Engineer: The target is a response regulator from Flavobacterium, possibly just one domain of it: MEILLIDDDQDDVEIFIDALDQVGENFMICSSVDSISALHQLSFSNKLPDVIFLDINMPRMDGYEFIKEVKNIERLKDLDIILISNPPEELVIPKISHYQKVRYLAKPASYDSLKNSLSRLLDQS

The starting minibinder is: SSRPLTEKEKEIKALADEFIDKAIKDGLPEELIDTLKGIFENLIDDLDFLPEYLKVVRQLKENAIKNGYDPKLIRFYKYAEKFGEKAIAVKNQ

Predicted starting complex, target first:
Amino acid sequence: MEILLIDDDQDDVEIFIDALDQVGENFMICSSVDSISALHQLSFSNKLPDVIFLDINMPRMDGYEFIKEVKNIERLKDLDIILISNPPEELVIPKISHYQKVRYLAKPASYDSLKNSLSRLLDQS
Amino acid sequence: SSRPLTEKEKEIKALADEFIDKAIKDGLPEELIDTLKGIFENLIDDLDFLPEYLKVVRQLKENAIKNGYDPKLIRFYKYAEKFGEKAIAVKNQ
């Protein structure tokens, strides 16, 4: 499973990578601190990740703007995107519910809760 | 990247180097220059992606103009578009 993680906070990136490594086997995890660079990599490469983890609060292009750009590109519109951020679900879902294959996870308070949430989201079977 | 380049791939690589030089001289930000380098390297490895590449870069350019995005980003898309057009012309010779 190929995972792209987009988050401008390096501490969050390290925590997510560590949690993902403990949740599953055979994950290939790439990260990007720049949503615009991530959009260009997706748009201009013939290789696509299986799932994107995406933070909302990023400079220049936030997570909502990123989703809008990706969903407007025919080759990318079916990408599976999971937003992970701080706001409660009720504040976020109205902004994303009209997209296909976009889910939300409010950041859990503990590392163990993060691992459990990621396991549920990715195990999906 | 590990195999010898064909004559067309060499020609497209020279074109890519020319566009990178132009983008640097035009003062594009270093992160956008690095993005162009990565894009051009991947395209040389898979020239069959050029039509899809050109289609998407044009869409991104039109959206950036319509929404009034940073002029440097719009200029980046213009360089990427012109490269794609010239690279397809070389490939189809």

Analyst: Every structure and outcome here is computed from models of the complex, not measured.

Engineer: What comes of changing tyrosine 77 to valine, in the binder's fourth helix?

Analyst: Predicted binding is much weaker. Tyr77 rests against the target's His40 and hydrogen bonds to it, while the valine candidate has no reliable placement. Valine probably lacks the reach, and it has no hydroxyl.

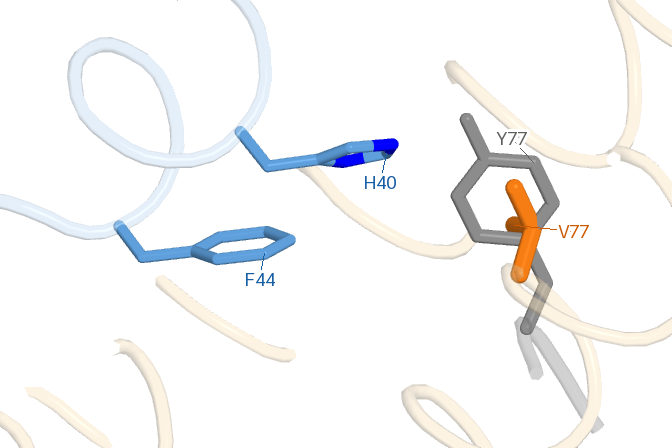
Tyrosine 77 to valine near target His40 and Phe44, with the old side chain gray, the new one orange and target residues blue. These views use one predicted model apiece and draw its polar contacts as dashes; the description keeps to bonds found in a majority of the models.

Engineer: And glutamate 52 to glutamine with leucine 60 to phenylalanine, both in the third helix?

Analyst: That makes a poorer predicted binder. Neutral Gln52 gives up a salt bridge to target Arg75 and only grazes Ser43. Leu60 lies against target Leu39 and Phe44, whereas Phe60 meets Leu39, His40 and Ile73. Binder Phe49 also leaves Phe44. Either edit could be responsible.

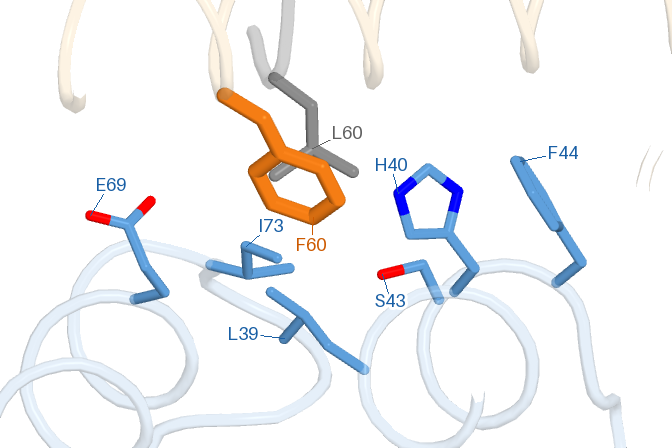
Leucine 60 to phenylalanine among target Leu39, His40, Phe44 and Ile73.

Engineer: What about valine 56 to tyrosine plus leucine 60 to asparagine?

Analyst: Predicted binding is far weaker. Val56 normally nestles against target Ser43 and Ile73, a helical turn from Leu60, but this candidate yields no trustworthy complex. Tyrosine may crowd that largely hydrophobic patch, or asparagine may be too polar for it.

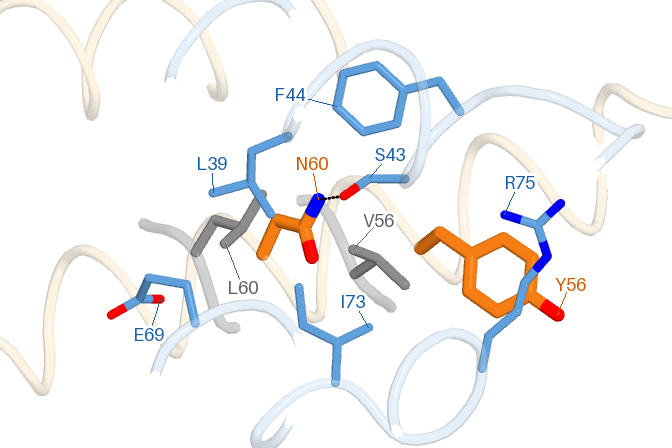
Valine 56 to tyrosine and leucine 60 to asparagine near target Leu39, Ser43, Phe44 and Ile73.

Engineer: How does glutamine 59 to phenylalanine fare, on the same helix?

Analyst: It is a poorer predicted binder. Gln59 hydrogen bonds to the backbone of target Asn72. The ring touches Asn72 and Ile73, but that packing apparently cannot replace the bond.

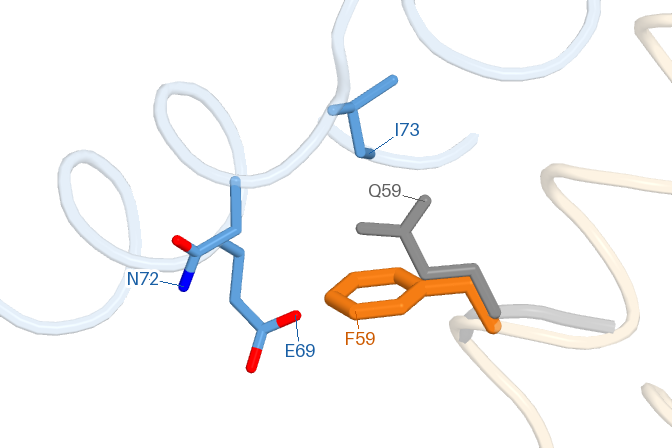
Glutamine 59 to phenylalanine beside target Asn72 and Ile73.

Engineer: And leucine 73 to arginine, in the fourth helix?

Analyst: Predicted binding is essentially unchanged, so the starting sequence remains the best design so far. Leu73 only brushes target Ile36 and His40, while arginine settles against Ile36. Binder Gln59 and Tyr69 gain contacts, but Glu52 loses its salt bridge, and these shifts may cancel.

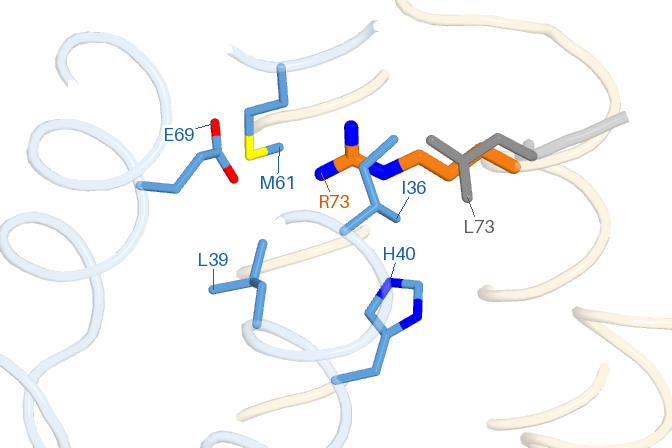
Leucine 73 to arginine near target Ile36 and His40.

Engineer: What does tyrosine 69 to arginine do, in the loop before that helix?

Analyst: Predicted binding is much stronger, and this becomes the best design so far. Tyrosine hydrogen bonds to the target's Glu69. Arginine instead forms a salt bridge with target Glu65 and a hydrogen bond to the backbone of target Arg60. Its long side chain ends in a positive group with several donors, which likely lets it serve both partners.

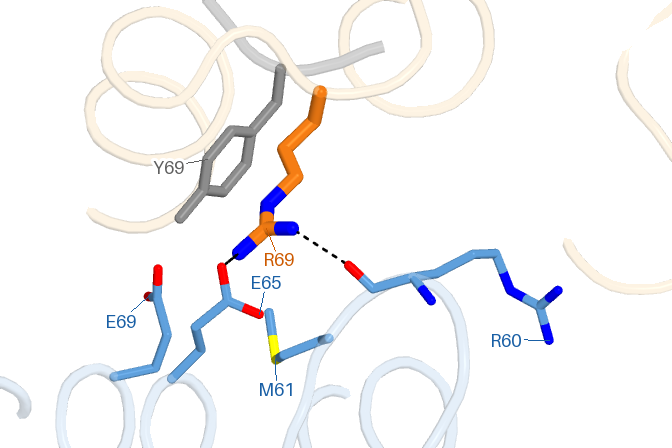
Tyrosine 69 to arginine near target Arg60, Glu65 and Glu69.

Engineer: With Arg69 carried forward, what about threonine 35 to lysine, in the second helix?

Analyst: The candidate is a far poorer predicted binder. Thr35 sits against target His40, and lysine trades that contact for a hydrogen bond to Ser37. Its length or positive charge may be a bad match beside the histidine.

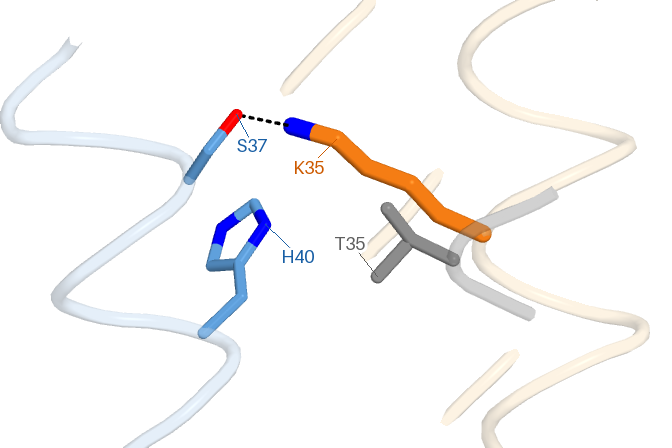
Threonine 35 to lysine beside target Ser37 and His40.

Engineer: And glutamine 59 to histidine with arginine 69 to lysine?

Analyst: Together they give weaker predicted binding. His59 still touches target Ile73 but misses the Asn72 backbone. Lys69 keeps the Glu65 salt bridge but misses the Arg60 backbone. Binder Leu60, Asn63 and Leu73 also lose packing. Both backbone bonds may matter, though this pair cannot separate them.

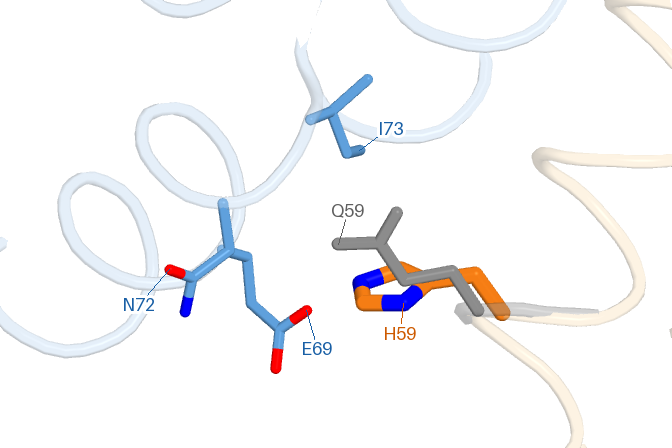
Glutamine 59 to histidine beside target Asn72 and Ile73.

Engineer: What happens with glutamate 52 to lysine and tyrosine 53 to phenylalanine?

Analyst: Predicted binding is weaker. In the best design so far, Glu52 lies against target Arg75, while Lys52 finds no lasting partner. Phe53 covers target Phe44 as tyrosine does. Repulsion from Arg75 is plausible, but the missing hydroxyl could also contribute.

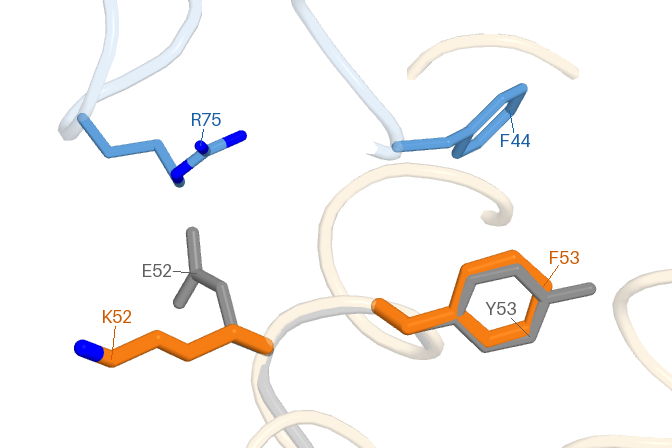
Tyrosine 53 to phenylalanine and glutamate 52 to lysine near target Phe44 and Arg75.

Engineer: What about arginine 69 to serine?

Analyst: That is a much poorer predicted binder. Short, uncharged serine loses both target Glu65 and the Arg60 backbone. Binder Leu60, Asn63 and Leu73 again lose packing, suggesting that arginine helps seat its neighbors too.

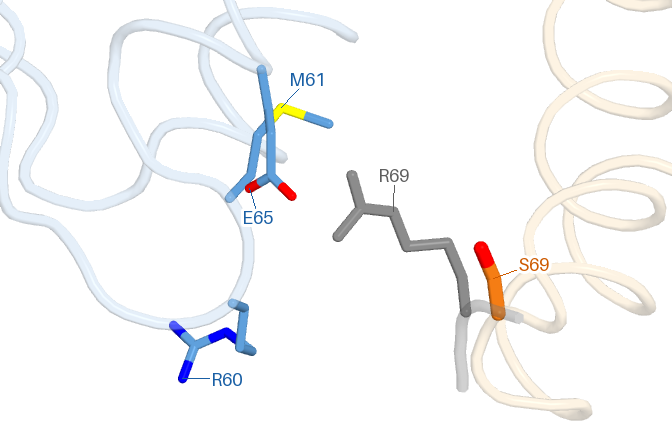
Arginine 69 to serine near target Arg60, Met61 and Glu65.

Engineer: And tyrosine 77 to threonine?

Analyst: Predicted binding is far weaker. Threonine has a hydroxyl, yet it keeps neither the packing nor the hydrogen bond with target His40. Binder Gln59 and Asn63 lose their usual bonds, and new contacts elsewhere do not appear to compensate. As with valine, the side chain seems too short.

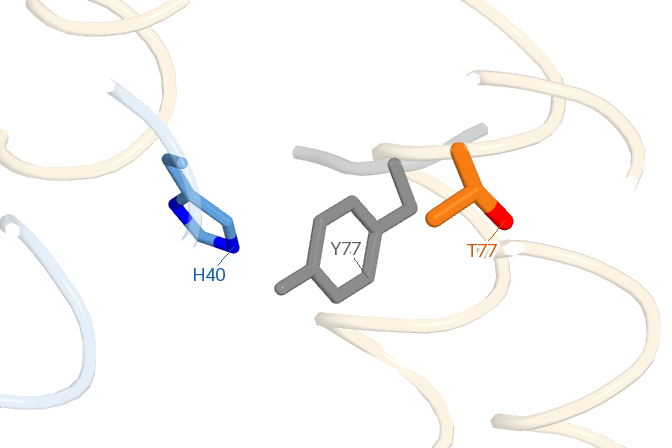
Tyrosine 77 to threonine beside target His40.

Engineer: How does leucine 60 to glutamate turn out?

Analyst: It gives a far poorer predicted binder. The model finds no dependable arrangement for the complex. Where leucine lies against target Leu39 and Phe44, a carboxylate would probably give up its water with nothing to balance its charge.

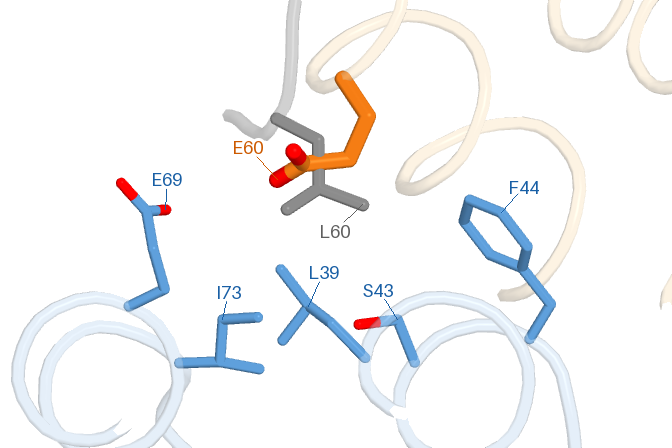
Leucine 60 to glutamate near target Leu39 and Phe44.

Engineer: What about phenylalanine 49 to tryptophan, in the third helix, with leucine 60 to alanine?

Analyst: Predicted binding is much weaker, and the binder's position is again uncertain. Phe49 normally contacts target Phe44 and Arg75. Tryptophan may be too bulky there, or alanine may leave a gap against Leu39 and Phe44.

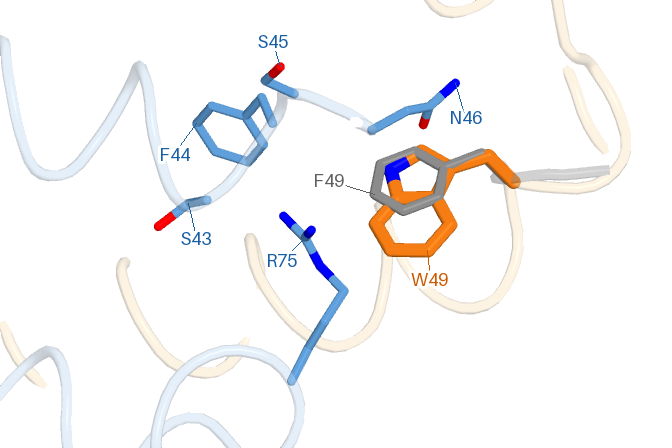
Phenylalanine 49 to tryptophan near target Phe44, Asn46 and Arg75, with the variant laid onto the earlier design's pose.

Engineer: And phenylalanine 49 to tryptophan with glutamine 59 to phenylalanine?

Analyst: This is a poorer predicted binder. Trp49 leaves target Phe44 and Arg75 for Asn46, and binder Asp46 loses its bond to that asparagine. Phe59 again forfeits the Asn72 backbone bond, so tryptophan's share is unclear. The complex does keep a defined arrangement, which points toward Ala60 as the previous candidate's larger problem.

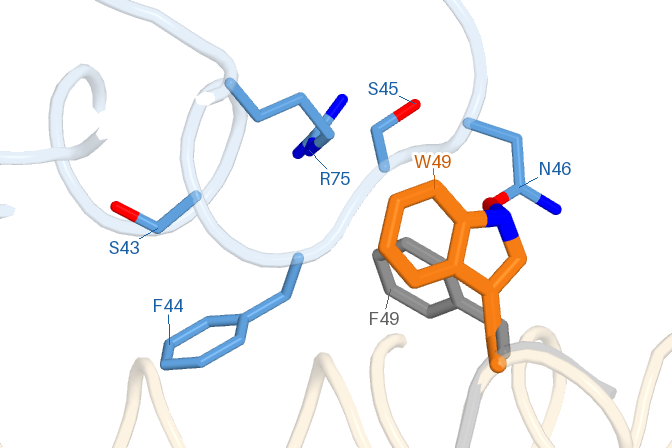
Phenylalanine 49 to tryptophan near target Phe44, Asn46 and Arg75.

Engineer: What comes of valine 56 to isoleucine with arginine 69 to tyrosine?

Analyst: Predicted binding is far weaker. Ile56 keeps target Ile73 and exchanges Ser43 for Phe44 and Arg75. Tyr69 rests on target Met61 without either of arginine's polar contacts. The earlier comparison of tyrosine and arginine suggests this reversal explains much of the drop, leaving isoleucine's effect unresolved.

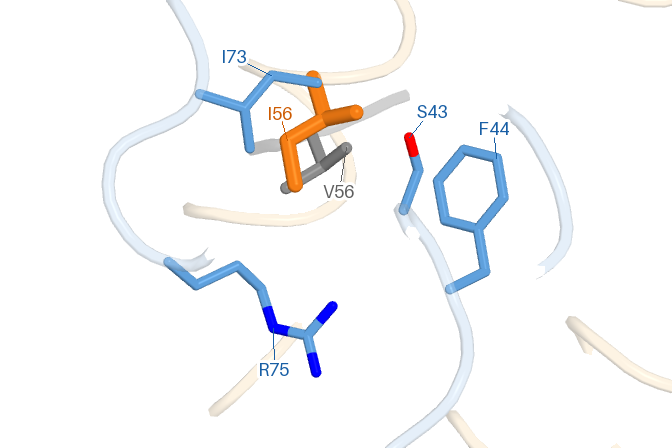
Valine 56 to isoleucine among target Ser43, Phe44, Ile73 and Arg75.

Engineer: And threonine 35 to aspartate with phenylalanine 49 to glutamine?

Analyst: Predicted binding is stronger, and both edits are kept. Where threonine only leans on target His40, Asp35 touches and hydrogen bonds to both Ser37 and His40. Its short carboxylate seems well placed to accept those bonds. Gln49 gives up the ring's contacts with target Phe44 and Arg75 and hydrogen bonds to Asn46, while binder Asp46 loses its own bond there. Neither edit appears alone, so the credit belongs to the pair.

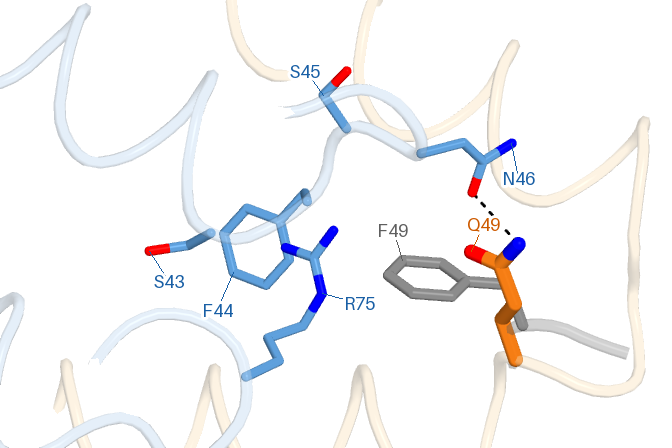
Phenylalanine 49 to glutamine near target Phe44, Asn46 and Arg75.

Engineer: Which design is best overall?

Analyst: That last candidate, which combines threonine 35 to aspartate, phenylalanine 49 to glutamine and tyrosine 69 to arginine. It is a far better predicted binder than the start, with a confidently modeled interface.

Its sequence is: SSRPLTEKEKEIKALADEFIDKAIKDGLPEELIDDLKGIFENLIDDLDQLPEYLKVVRQLKENAIKNGRDPKLIRFYKYAEKFGEKAIAVKNQ

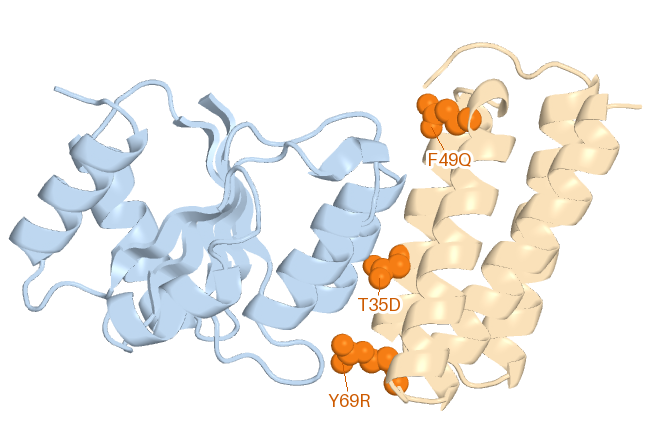
The whole final complex, with the target pale blue, the binder pale orange and side chains that differ from the start as orange spheres.

Engineer: So what does this target want from a binder?

Analyst: The predictions favor a hydrophobic center ringed by well-placed polar groups. Binder Ile39, Tyr53, Val56, Val57 and Leu60 gather around target Phe44, with Leu60 also reaching Leu39. Target His40 is met by the aromatic rings of Phe76 and Tyr77, the latter adding a hydrogen bond.

Around that center, they favor binder Arg69 for target Glu65 and the Arg60 backbone, and Gln59 for the Asn72 backbone. As a pair, they favor Asp35 for target Ser37 and His40 and Gln49 for Asn46. Binder position 73 tolerates leucine or arginine.

They disfavor short side chains at binder position 77, serine or tyrosine at 69, lysine at 35 and phenylalanine at 59. Glu52 is worth keeping, although the evidence comes only from paired edits. So is Leu60: glutamate there gives much weaker predicted binding, and every pair that replaces the leucine is also a poorer predicted binder.